# A minibinder for the HigA antidote protein

The target was an addiction module antidote protein of the HigA family, from Pseudomonadota.

Target sequence: MATVAHHPGEVLAQQLEAVGVSPTELARQLDVPANRITQIVKGKRGITGDSALRLAHWFGNEPHFWMDLQARYDLNLAEAESGQAIRALPTGPSARRHKTNKHVQGA

Starting minibinder: SSERYFERHFKRLAKRIAERVKDPEEAERIVDRVISAMAAAHGLSPEEAERMRKLLLELVKKFKRELAAQ

The two are predicted to dock like this:
Amino acid sequence: MATVAHHPGEVLAQQLEAVGVSPTELARQLDVPANRITQIVKGKRGITGDSALRLAHWFGNEPHFWMDLQARYDLNLAEAESGQAIRALPTGPSARRHKTNKHVQGA
Amino acid sequence: SSERYFERHFKRLAKRIAERVKDPEEAERIVDRVISAMAAAHGLSPEEAERMRKLLLELVKKFKRELAAQ
Repeated sequence: MATVAHHPGEVLAQQLEAVGVSPTELARQLDVPANRITQIVKGKRGITGDSALRLAHWFGNEPHFWMDLQARYDLNLAEAESGQAIRALPTGPSARRHKTNKHVQGA
Repeated sequence: SSERYFERHFKRLAKRIAERVKDPEEAERIVDRVISAMAAAHGLSPEEAERMRKLLLELVKKFKRELAAQ
């Protein structure tokens, strides 16, 4: 049926555990309220651009690493909830709007 | 490639793991957990995940050897 939508906080949690840093300590080092990081880790808060920039700076990777996780989560969740209904909708007119609704001549 | 996209991140991560975790079996379990979470969140195939796991683990071992030489 639907695949499980894995929150980007799961990735953050495992990487923090790997390097031995608690979410609360990370928040302190990132100069953000502790609940921003703890809620991301718990899957209760998404990763914003601001959070992605701070995380990437701390981990030494690209901000897009974190934003891509969030984007994939958002799409996976929406697909599970609405994907079938959305695929039943029409596509844009530029691909299908050749309409020859011209007057027919009796020839 | 996706491997190149992750390699820079893995080098930094592997160095911190190697510095913190002395037990090789514990380090391998940590690598497994990191890769499992990434594979699920990024939608990696089992083949991609195994390649990423080998890359990260090899980097951890490399940094452990470098630390032991100091």

All structures and binding effects described here are computational predictions, with no experimental measurements behind them.

## The binder's first helix beside target W58 and F59

The first step made the mutation R16N in the binder's first helix, where arginine had packed against target V19 and W58. The change was predicted to destabilize the complex, so the starting sequence remained the working design. Asparagine kept V19 but lost W58, probably because it was too short to reach both.

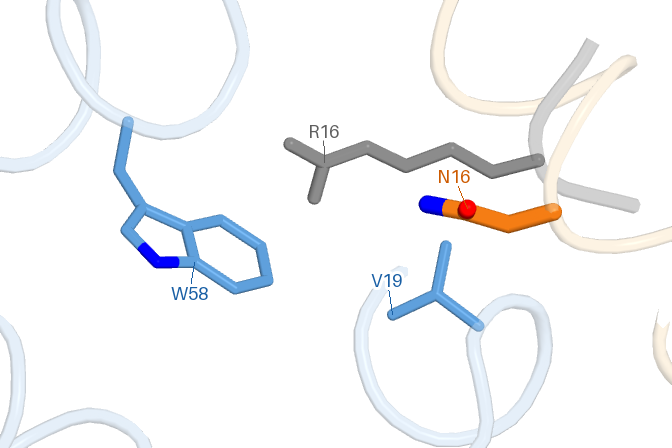
Binder mutation R16N near target V19 and W58, with the old side chain in gray, the new one in orange and target residues in blue. Throughout, dashed lines are the polar contacts of just the one model drawn; only those that persist from model to model count as bonds in the text.

One turn earlier, R12T replaced an arginine that only grazed target W58, F59 and G60. The prediction was essentially unchanged, and R12 stayed. Threonine packed on F59 and hydrogen-bonded to its backbone, but these contacts brought no clear advantage.

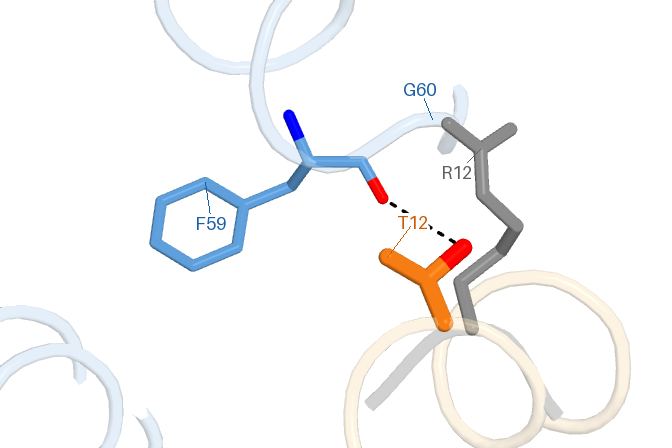
Binder mutation R12T beside target F59 and G60.

## The second helix along target H6 to A18

V34E altered a valine in the binder's second helix that rested on target Q14 and Q15. This design came out far behind in the prediction and was dropped. No reliable binding arrangement emerged, so its contacts could not be read. Plausibly, a longer, charged side chain was hard to bury where a compact nonpolar one had fitted.

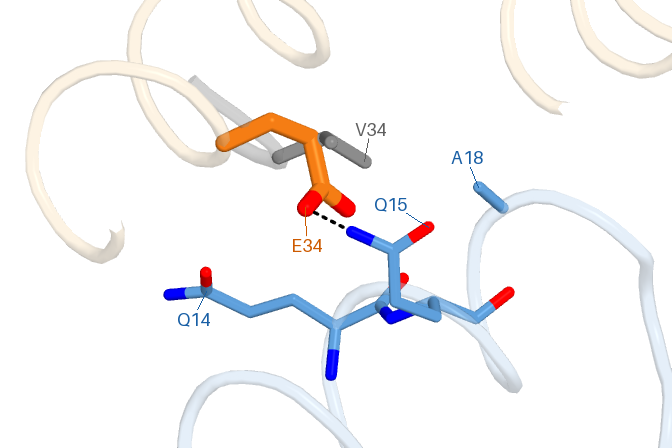
Binder mutation V34E with target Q14, Q15 and A18.

The next step, A37R, changed an alanine lying against target V11 and Q14. It was predicted to destabilize the complex greatly and was not kept. Arginine retained those neighbors and added packing and a salt bridge with target E10, while binder H42 picked up F65. However, binder R33 lost its salt bridge to E17 and V34 left Q14, suggesting that the extra bulk shifted the helix.

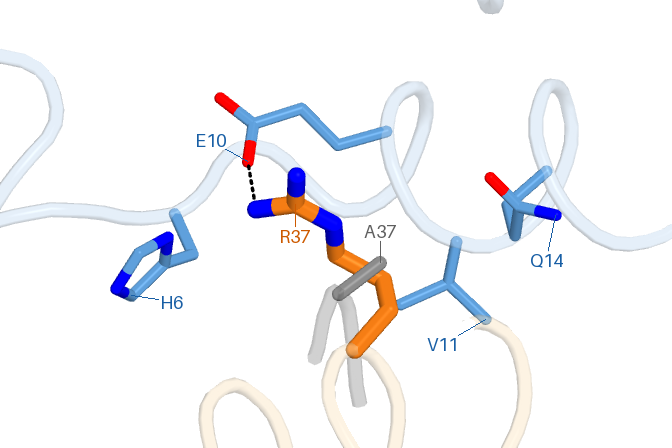
Binder mutation A37R among target H6, E10, V11 and Q14.

Binder R33, which packed on target Q14 and formed the salt bridge with E17, was then mutated in R33K. The two designs came out about level in the prediction, and arginine was retained. Lysine lost the bridge and only brushed Q14. That ion pair therefore seemed to contribute little, as is common when water competes for the charges.

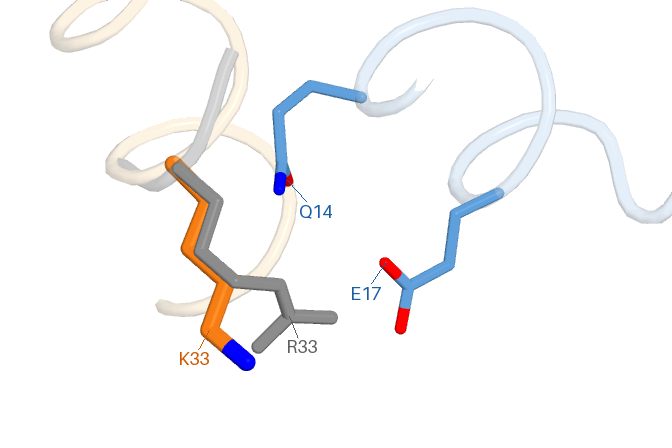
Binder mutation R33K opposite target Q14 and E17.

With A41R, the change fell on an alanine in faint contact with target H6, V11, L69 and R72. A large destabilization was predicted, and the working design stood. The complex could not be modelled with confidence. Alanine's light contacts may have reflected an enclosed space that a long side chain could not comfortably occupy.

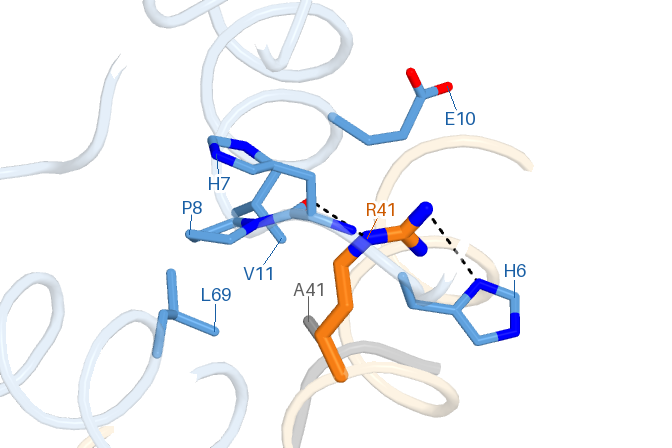
Binder mutation A41R with target H6, H7, P8, E10, V11 and L69.

A37M returned to the binder alanine facing target V11 and Q14. Methionine came out behind in the prediction, though by less than arginine had, and was set aside. It reached target E10 as well, and binder R12 and H42 gained packing on F59 and F65, respectively. Yet V34 again lost Q14. Since both a charged and a neutral replacement did this, size was the likely shared problem.

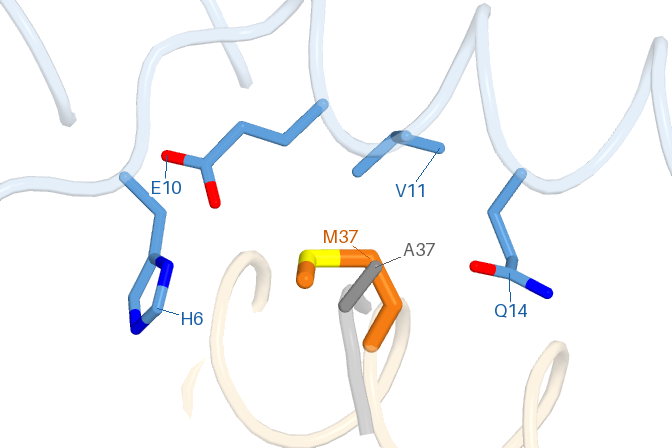
Binder mutation A37M among target H6, E10, V11 and Q14.

## Around target G20 and the F65 to R72 helix

In the binder's first helix, R20F replaced an arginine that hydrogen-bonded to the backbone of target E17 and A18 and packed on V19 and G20. The mutation was predicted to destabilize the complex severely and was discarded. No dependable model of the complex resulted. Backbone carbonyls at the end of a helix welcome a positive hydrogen-bond donor, and phenylalanine presumably could not fill that role.

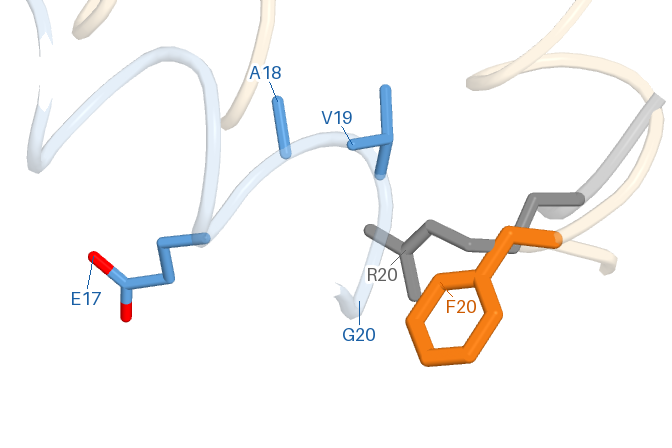
Binder mutation R20F beside target E17, A18, V19 and G20.

M38Y changed a methionine in the binder's second helix that packed on target F65. The design came out far ahead in the prediction and became the working design. Tyrosine touched both F65 and L69, while binder F10 gained contact with F65 and H42 packed on R72. Binder H9 gave up its hydrogen bond to Q15 and its packing on F59. The aromatic ring probably covered this hydrophobic patch well enough to outweigh those losses.

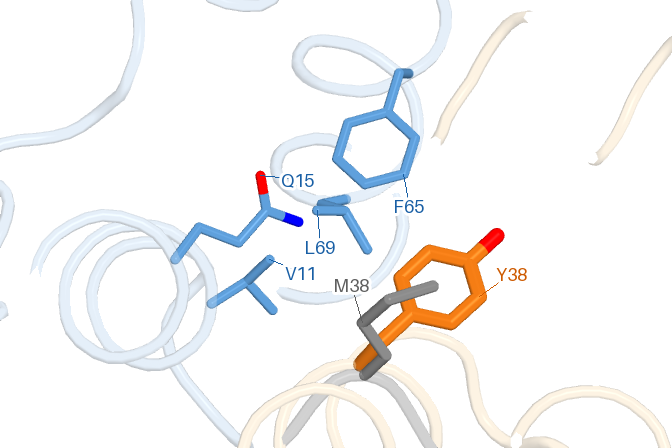
Binder mutation M38Y with target V11, Q15, F65 and L69.

On this new background, R20A removed the binder side chain that bonded to the target backbone at E17 and A18 and lay across V19 and G20. The prediction put it behind, so R20 was kept. Alanine made no lasting contact with the target. Both replacements at this position lacked arginine's hydrogen-bond donors, a likely common cause, and phenylalanine's bulk may have added a further penalty.

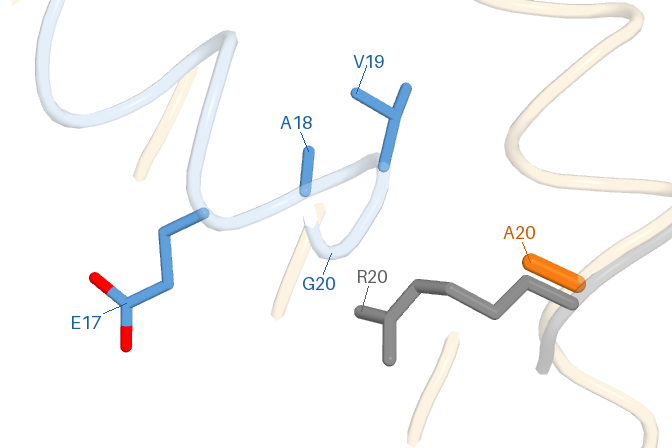
Binder mutation R20A beside target E17, A18, V19 and G20.

Next came H42M, at a binder histidine that packed on target L69 and R72 and hydrogen-bonded to R72 through its own backbone. This mutation was predicted to stabilize the complex and joined M38Y in the working design. Methionine kept the backbone bond and the L69 contact but no longer packed on R72. The contacts alone did not explain the gain, although a flexible nonpolar chain may have suited leucine better than a polar ring did.

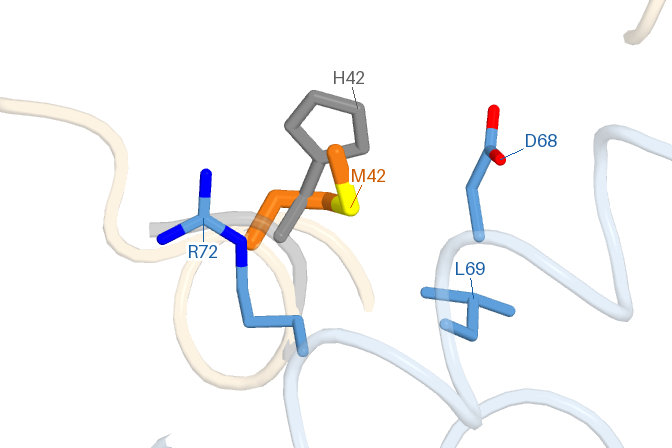
Binder mutation H42M near target D68, L69 and R72.

## Opposite target A18 and the H6 to R72 junction

I17H exchanged an isoleucine in the binder's first helix that leaned on target A18. Predicted stability hardly moved, and isoleucine stayed. Histidine still packed on A18 and added a hydrogen bond to its backbone, while binder V34 touched Q15 and M42 touched R72. The new bond may simply have repaid the cost of taking a polar group out of water.

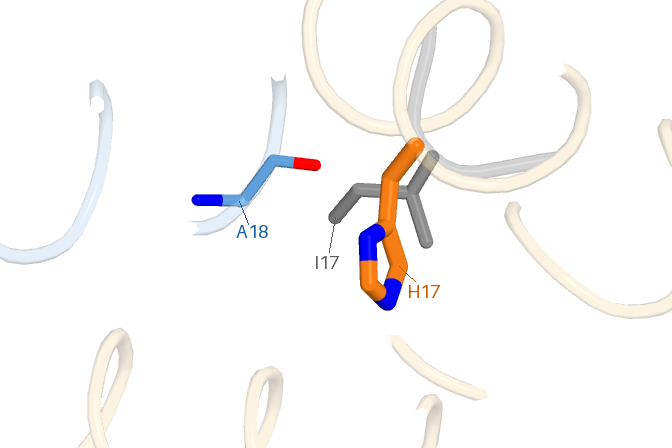
Binder mutation I17H next to target A18.

A41Y revisited the binder alanine that lightly touched target H6, V11, L69 and R72. It came out far behind in the prediction and was not carried forward. Tyrosine packed on those residues plus H7 and P8 and hydrogen-bonded to the backbone of L69 and Y73, and binder M42 gained R72. Meanwhile, binder V34 lost Q14, A37 lost V11 and M42 lost L69. Like arginine, tyrosine was probably too large, making its own contacts at its neighbors' expense.

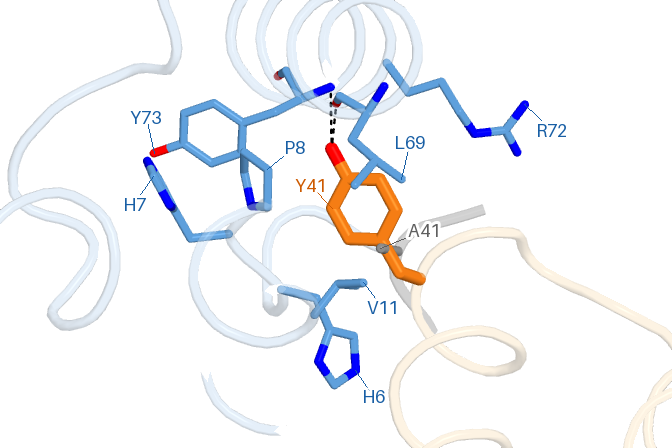
Binder mutation A41Y among target H6, H7, P8, V11, L69, R72 and Y73.

## The first helix from the target's G60 to E62 loop to A18

In the working design, binder H9 packed on target N61, E62 and F65 and hydrogen-bonded to the E62 backbone. The mutation H9Q was predicted to stabilize the complex, and it was adopted alongside M38Y and H42M. Glutamine preserved these contacts and added a hydrogen bond to the E62 side chain, while its own backbone bonded to N61. Its flexible amide likely matched the polar loop better than the rigid histidine ring had.

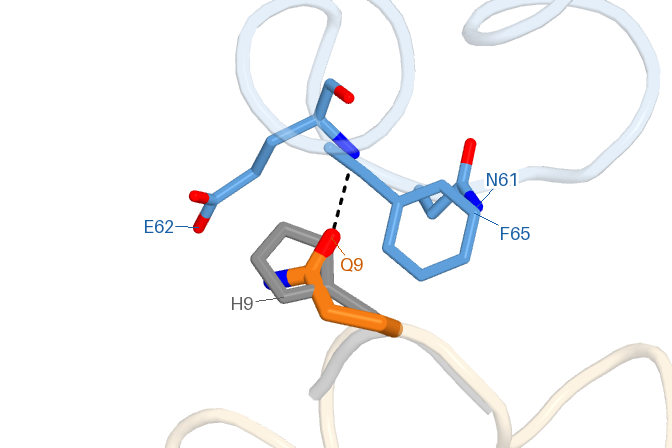
Binder mutation H9Q with target N61, E62 and F65.

At the adjacent binder position, R8Y replaced an arginine that formed a salt bridge with target E62. Neither design led clearly in the prediction, so R8 remained. Tyrosine packed on N61 and E62 instead, apparently a roughly even trade for the ion pair.

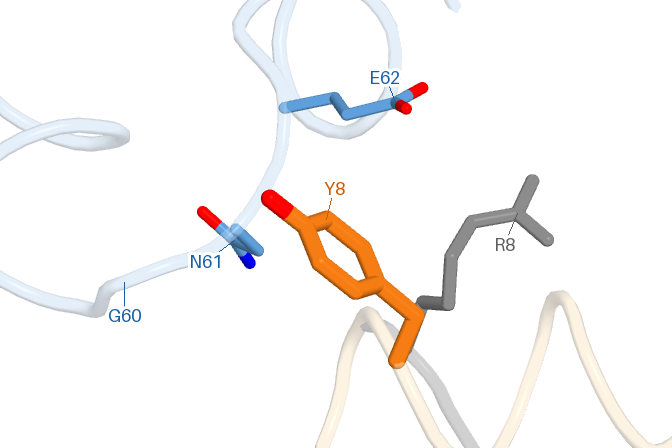
Binder mutation R8Y beside target G60, N61 and E62.

I17L offered another replacement for the binder isoleucine resting on target A18. The predicted effect was neutral, and the working design was left alone. Leucine made only a glancing contact with A18, but binder L13 now packed there. Together with the histidine result, this suggested a position tolerant of different shapes and polarities.

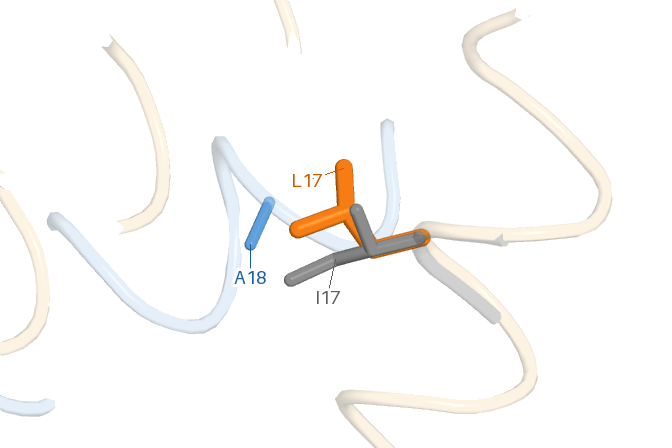
Binder mutation I17L next to target A18.

## The resulting complex

The best design carried H9Q, M38Y and H42M. It came out far ahead of the starting minibinder in the prediction, with a confidently modelled interface.

Final minibinder: SSERYFERQFKRLAKRIAERVKDPEEAERIVDRVISAYAAAMGLSPEEAERMRKLLLELVKKFKRELAAQ

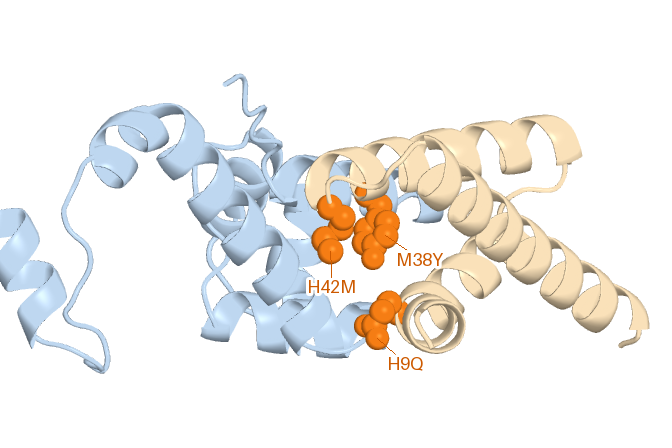
The whole final complex, with the target in pale blue, the binder in pale orange and the side chains that differ from the start as orange spheres.

## What the predictions favor against this target

The predictions favored hydrophobic coverage of target F65 and L69. Tyrosine at binder position 38 gave the largest gain, with F10 also on F65 and methionine at 42 on L69. Polar parts of the target favored hydrogen-bonding partners: glutamine at binder position 9 for the N61 and E62 loop, and arginine at 20 for the backbone of E17 and A18. At binder position 16, arginine was preferred to the shorter asparagine beside target V19.

Where the binder's second helix lay close to target H6, V11 and Q14, the predictions favored compact side chains: valine at 34 and alanine at 37 and 41. They argued against glutamate at 34, bulky residues at 37 or 41, and removing arginine at 20. Binder positions 8, 12, 17 and 33 tolerated the replacements tried. Throughout, extra contacts were a poor guide to predicted stability unless the new side chain also fitted with the rest of the interface.